Swapping residues in a minibinder against an HNH nuclease domain

The target is an HNH nuclease domain-containing protein from Anaeromicropila herbilytica.

Target sequence: MDTITLRNDLSVYRKILFNEFEEHTCFYCGKELDHGDIHVDHFIPWSFIKDDNLWNLVLSCPKCNLKKSDRLTPDLFVDNLIERNHMIIEKSAELISPSYQEKKLRLIYYWAKCNGYHDIWTPERKVHTLEKVQ

Starting binder sequence: NEEELEEIVESVEEISKPLLEVMDDDDFEDDDLTPEFAKIIKEIKKIVNSSDGENSGEKYALLSIFMAKLNDAIISWVKE

Structure prediction before any mutation:
């Protein structure tokens, strides 16, 4: 039986992102991800960008994935994603499309806000606090 | 409907800011965007600045069409 409409199978991307990093935490809340608790989320919602690109995909816990839904996050998560993509490019440049640019990610985030994606979802702020420990 | 027209005008103004930042200023002329993108912005600005004063409903309909085209062009550019 076909499940309803799996437009794209994201499991390949989950494996890639899981293998790219030794620590596996939710991109949004920083919770450690356990076996079976790993979701792939479109940072810029699929409803807007309508494509599956690794530079736009993150690992998240089920709670954050469900709560974010088709919403955007605060601006600081754009910076976090840019840094995440830089780490992938340094280690495994072939995994990120050569057409990816930091400027394009900043633009599409801003453009989504201009096109009705005003509802900003703020995660519980654990990720930002962890990054500032240094 | 005038509220939707105002929203479209505000969207055009907001587009200008990030486009300037992405282009890094002087290396981007109209033809450094995709040609379709630059053409669509030119048409939108023409409609916004027209002094037709008469058919706000027709102006709104045209702006809505070109805003949808602009959205498609921007998304295409981001992907390529």
């Amino acid at each position: 039986m076909d499940t309803i409409t799996l437009r794209n199978d994201l499991s390949v991307y989950r494996k890639i992102l899981f293998n790219e990093f030794e620590e596996h935490t939710c991109f949004y809340c920083g919770k450690e991800l356990d076996h079976g608790d790993i979701h792939v989320d479109h940072f810029i919602p699929w409803s807007f960008i309508k494509d599956d690109n690794l530079w736009n995909l993150v690992l998240s816990c089920p709670k954050c994935n469900l709560k974010k839904s088709d919403r955007l996050t605060p601006d600081l998560f754009v910076d976090n994603l840019i840094e995440r993509n830089h780490m992938i490019i340094e280690k495994s440049a072939e995994l990120i499309s050569p057409s990816y640019q930091e400027k394009k990610l900043r633009l599409i985030y801003y453009w989504a806000k201009c096109n009705g994606y005003h509802d900003i979802w703020t995660p519980e702020r654990k990720v930002h606090t962890l990054e500032k420990v240094q | 409907n005038e509220e939707e027209l105002e929203e479209i005008v505000e969207s055009v103004e907001e587009i200008s800011k990030p486009l300037l930042e992405v282009m890094d200023d002087d290396d981007f002329e109209d033809d450094d965007l995709t040609p379709e993108f630059a053409k669509i912005i030119k048409e939108i600005k023409k409609i916004v600045n027209s002094s037709d004063g008469e058919n706000s409903g027709e102006k709104y309909a045209l702006l809505s069409i070109f805003m949808a085209k602009l959205n498609d062009a921007i998304i295409s550019w981001v992907k390529e």

All structures and outcomes here are computed predictions, and none has been tested by experiment.

What happens when the binder's third helix takes I74F and W77I together? The pair is expected to hurt, so the starting design remains the incumbent, the best so far. I74 rests against the target's W111, while W77 lies along the target's K104 and L107 and makes a backbone hydrogen bond to K104. The variant cannot be placed with confidence, so its contacts are unknown and neither swap can be singled out.

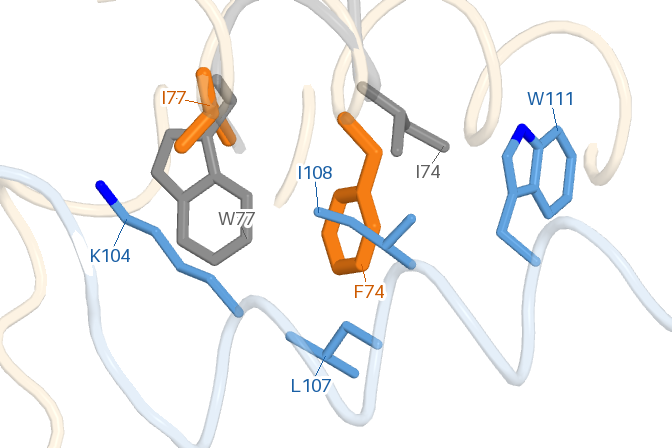
I74F and W77I near the target's K104, L107, I108 and W111, with old side chains gray, new ones orange and target residues blue. These views use one predicted model apiece and draw its polar contacts as dashes; a bond that most other predictions lack is treated as absent in the text.

What about P18M, in the binder's first helix? This is a far better predicted binder and becomes the incumbent. Proline touches only the target's Y110, whereas methionine reaches L107 as well. The binder's I15 also gains L107, and its S11 meets the target's C114. A longer nonpolar side chain probably covers this patch more fully, and removing proline may steady the helix.

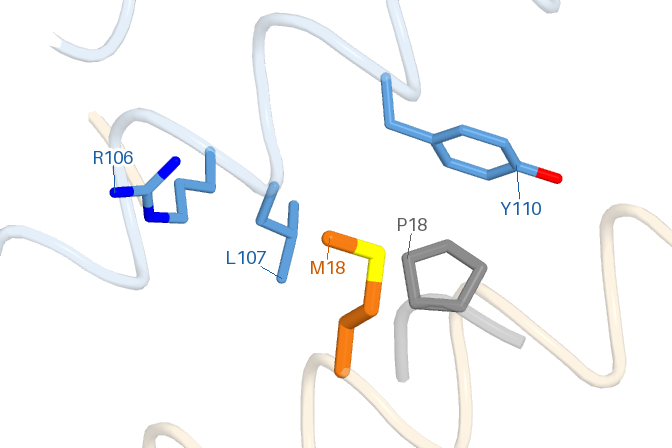
P18M with the target's R106, L107 and Y110.

How does V22Q fare, further along that helix? It is predicted to be damaging and is dropped. Valine sits against the target's K103 and K104. Glutamine hydrogen-bonds to the K103 backbone but leaves K104. Lysines have long hydrocarbon stems, and a compact nonpolar neighbor may suit these better than an amide does.

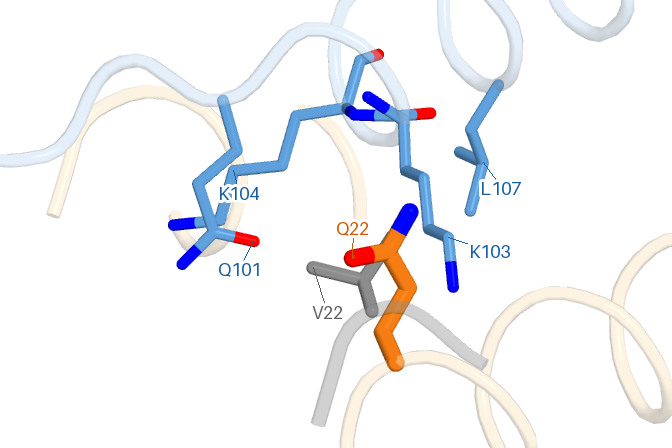
V22Q with the target's Q101, K103, K104 and L107.

And I15A in the first helix with N71T in the third? The result is a much poorer predicted binder, and the incumbent stays. I15 spans the target's L107 and W111, while alanine keeps W111 and trades L107 for C114. Threonine preserves asparagine's hydrogen bond to W111 and adds the target's F48. Lost nonpolar bulk at position 15 is a plausible cause, though this step cannot separate the swaps.

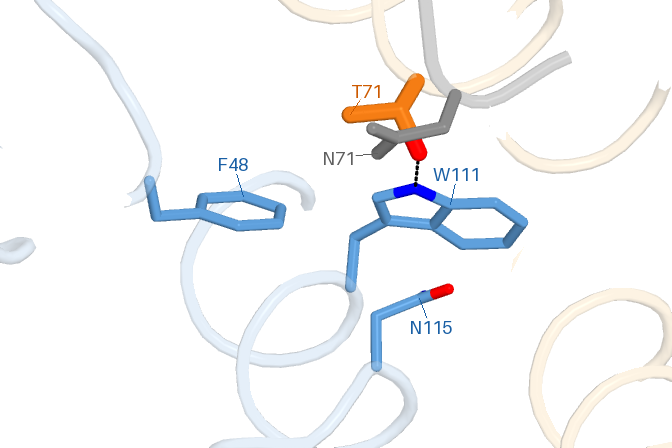
N71T with the target's F48, W111 and N115.

What does I74M do on its own? It is expected to hurt badly and is discarded. Isoleucine leans on the target's W111, but with methionine the complex has no reliable predicted arrangement. Phenylalanine here also came with an uncertain placement, which suggests that the site needs isoleucine's shape as well as its nonpolar character.

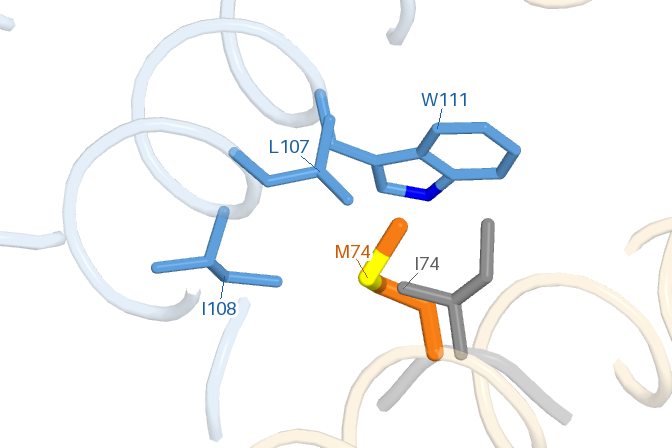
I74M with the target's L107, I108 and W111.

Where does combining V22I and E80T lead? The pair is predicted to be advantageous, and both swaps join P18M in the incumbent. Isoleucine keeps valine's contacts with the target's K103 and K104. At the binder's tail, E80 had a backbone hydrogen bond to the target's S99, whereas threonine only grazes S99 and K104. The binder's K79 gains contact with the target's I49. Isoleucine's extra carbon may improve the fit, but either swap could be responsible.

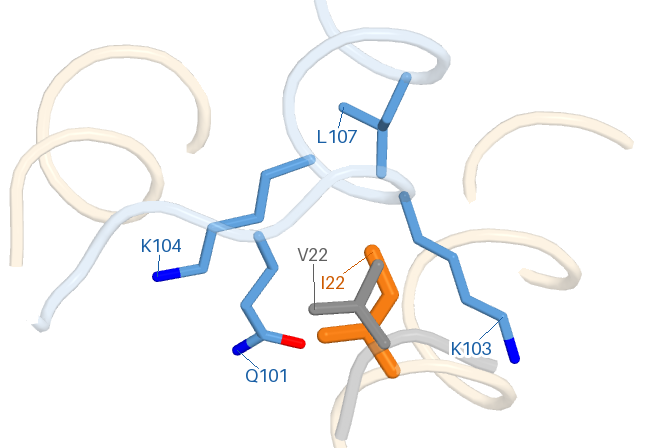
V22I with the target's Q101, K103, K104 and L107.

Does S11A, early in the first helix, make a difference? It is predicted to be tolerated, with no real gain, so serine stays. Both side chains touch the target's C114, which suggests that the hydroxyl contributes little.

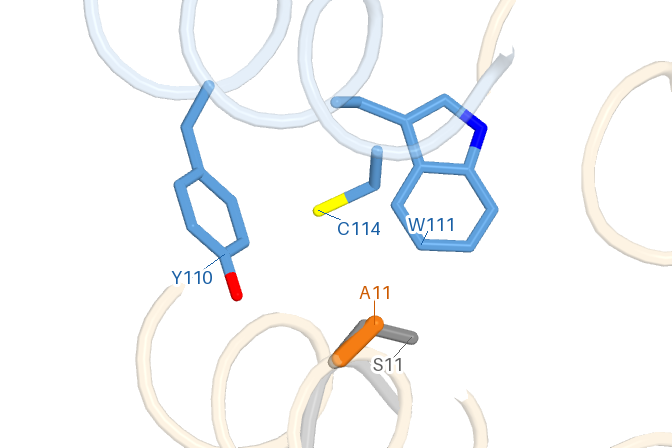
S11A with the target's Y110, W111 and C114.

What follows from I75A in the third helix? This swap is predicted to be severely damaging and is not kept. Isoleucine covers the target's F48 and I49, while alanine leaves both and touches W111. The binder shifts, and its E14, I22 and L70 lose the target's Y110, K104 and W111 respectively. Bulk at position 75 seems to hold the whole binder in register.

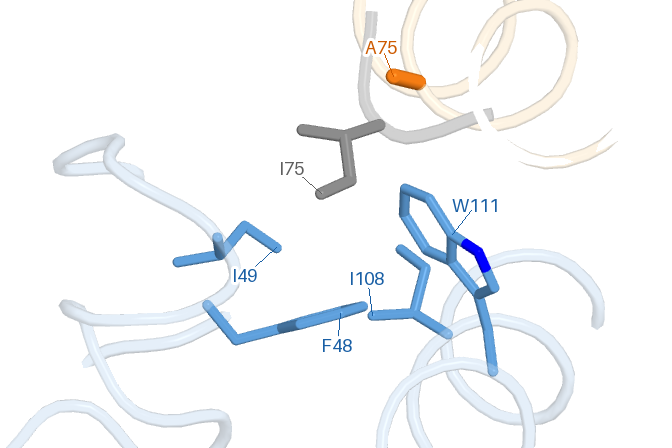
I75A with the target's F48, I49, I108 and W111.

How about S11D? It is about as good a predicted binder as the incumbent, which stays. Aspartate keeps the target's C114 and adds a hydrogen bond to its Y110, while the binder's I75 loses the target's I49. With alanine also tolerated, position 11 looks undemanding.

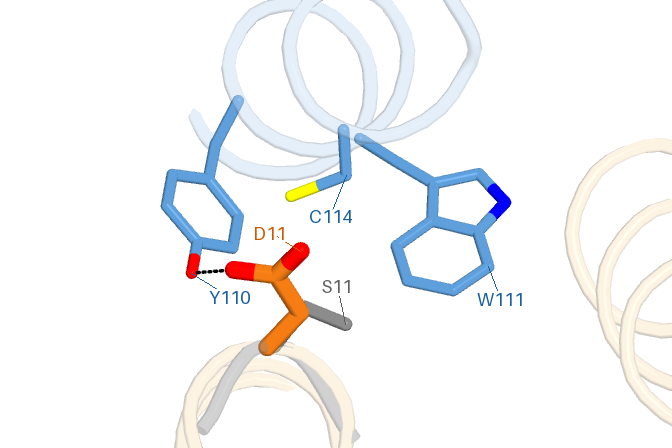
S11D with the target's Y110, W111 and C114.

What is the effect of D30L, in a binder loop? It is expected to hurt a great deal and is set aside. Neither residue touches the target consistently. The binder's I75 loses the target's I49, but that also happened with the tolerated S11D, so the contacts do not explain the result.

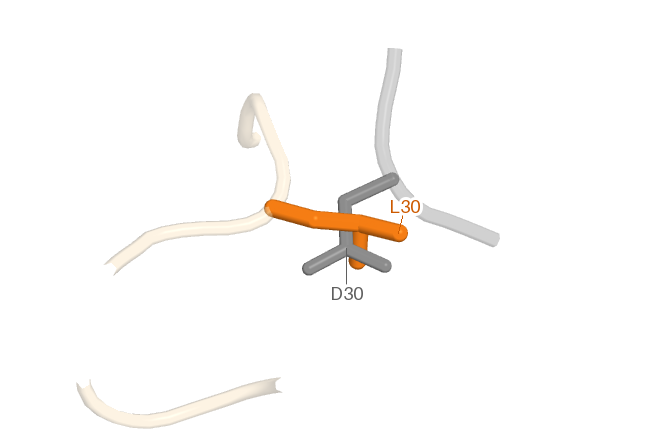
D30L, with no target residue near enough to draw.

What comes of I15V with L70N, in the first and third helices? They give a poorer predicted binder, and neither is retained. Valine keeps the target's L107 and W111 and adds Y110. L70 lay against W111, but asparagine makes no lasting contact, and the binder's W77 loses L107. Taking nonpolar cover from the W111 ring may be the cost, although valine could share the blame.

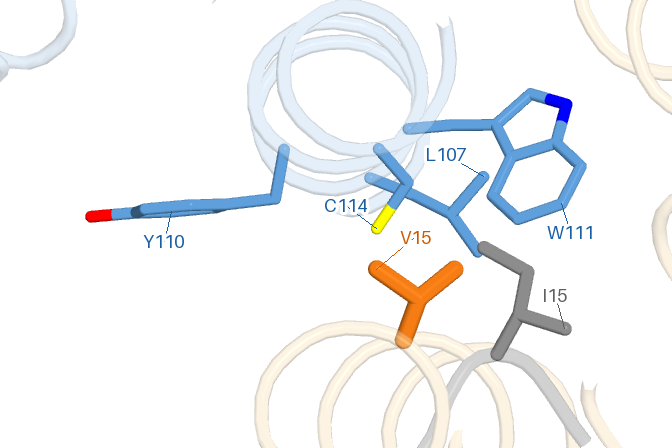
I15V with the target's L107, Y110, W111 and C114.

Next, what of I15M with M67Y? Together they are predicted to be very damaging, leaving the incumbent unchanged. Methionine at 15 keeps the target's W111 but exchanges L107 for C114, as alanine did. In the third helix, tyrosine settles against W111, which M67 only brushed. The binder's M18 also loses L107, and new contacts from its D27 and F28 to the target's K103 apparently do not compensate. Uncovering L107 may matter, but neither swap is isolated.

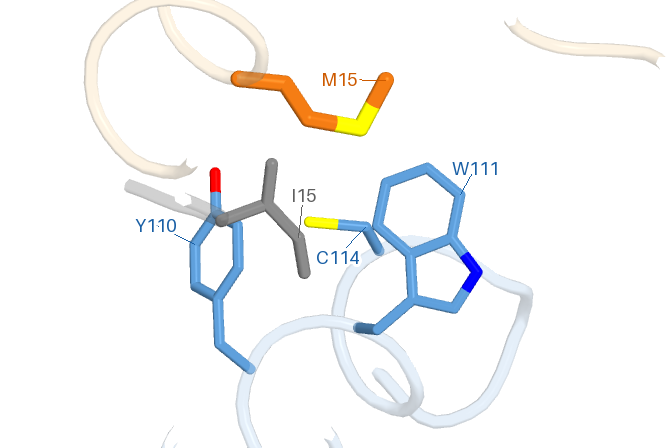
I15M with the target's Y110, W111 and C114, the old binder laid onto the new pose.

How does I22M compare? It is a far poorer predicted binder, so isoleucine stays. Methionine holds the target's K103 but loses K104, as glutamine did. Since one is nonpolar and the other polar, shape is the likelier explanation: valine and isoleucine branch close to the backbone and touch both lysines.

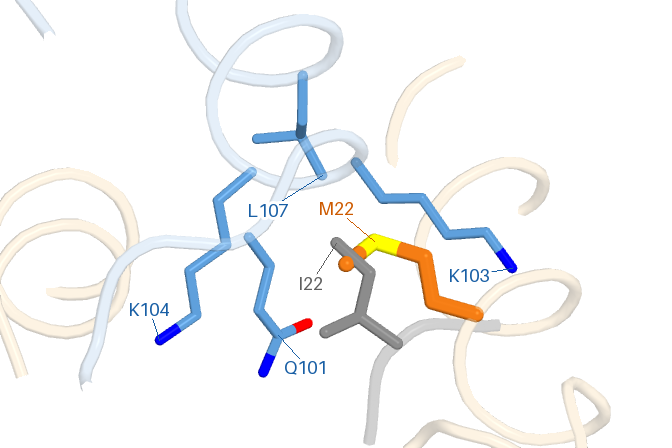
I22M with the target's Q101, K103, K104 and L107.

What does V78S do near the end of the third helix? It is expected to hurt and is not carried forward. Valine nestles against the target's W55 and I108, while serine keeps I108 and swaps W55 for I49. The binder's K79 loses its hydrogen bond to the I49 backbone, although its T80 gains backbone bonds to the target's S99 and K104. A small hydroxyl probably suits this hydrophobic spot poorly.

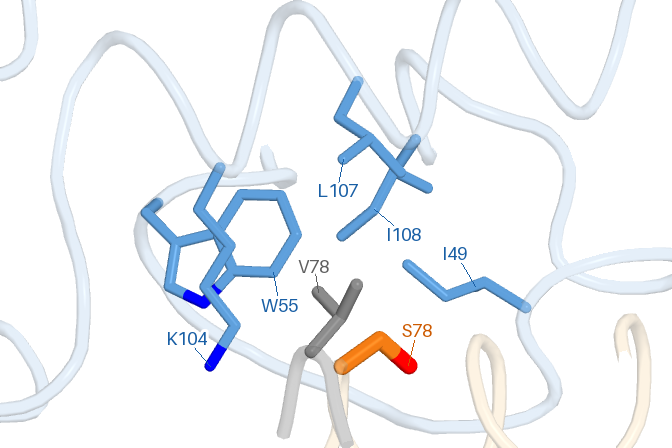
V78S with the target's I49, W55, K104, L107 and I108.

And V12A with M23K, both in the first helix? The combination is predicted to be highly damaging and is dropped. Neither position contacts the target steadily, before or after, so the interface offers little explanation. The swaps might disturb the binder's own fold.

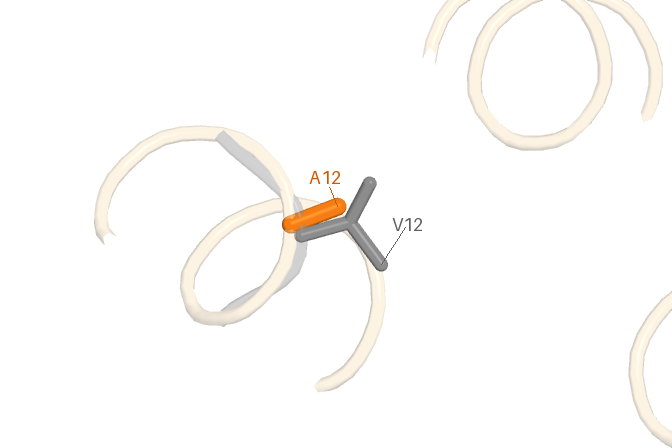
V12A, with no target residue near enough to draw.

What about M18K with D26P, in the same helix? These are expected to hurt greatly, and the incumbent stands. Lysine keeps the target's Y110 but loses L107, as does the binder's I15. Position 26 has no stable target contact with either residue. A charge may sit badly beside L107, or proline may distort the helix, and this step cannot tell which.

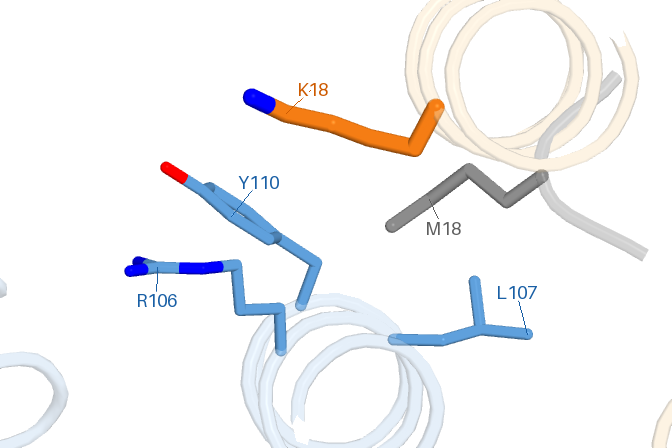
M18K with the target's R106, L107 and Y110.

Which design is best overall? It carries P18M, V22I and E80T, and is a far better predicted binder than the start, with a confidently modelled interface.

Final binder sequence: NEEELEEIVESVEEISKMLLEIMDDDDFEDDDLTPEFAKIIKEIKKIVNSSDGENSGEKYALLSIFMAKLNDAIISWVKT

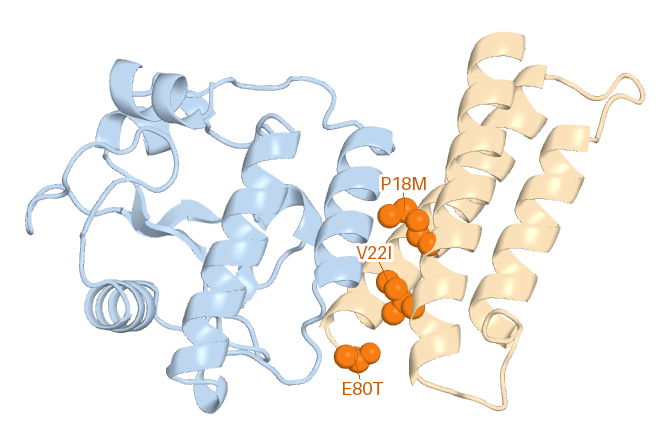
The final complex, with the target pale blue, the binder pale orange and side chains that differ from the start as orange spheres.

What does this target want from a binder? The predictions favor nonpolar cover for the target's L107, Y110 and W111: methionine at binder position 18, isoleucine at 74 and, on evidence from paired swaps, I15, L70 and W77. They favor the binder's I75 against the target's F48 and I49, V78 against W55 and I108, and a branched nonpolar residue at 22 against K103 and K104. Around this core, the modelled binder's N71 hydrogen-bonds to the target's W111, its K79 bonds to the I49 backbone, and its D25 forms a salt bridge with K103. Position 11 accepts serine, alanine or aspartate.

The predictions argue against methionine at 22 or 74, shrinking 75 or 78, and giving up nonpolar contact for a hydrogen bond. They also advise care away from the interface, where swaps such as D30L carry a large predicted cost.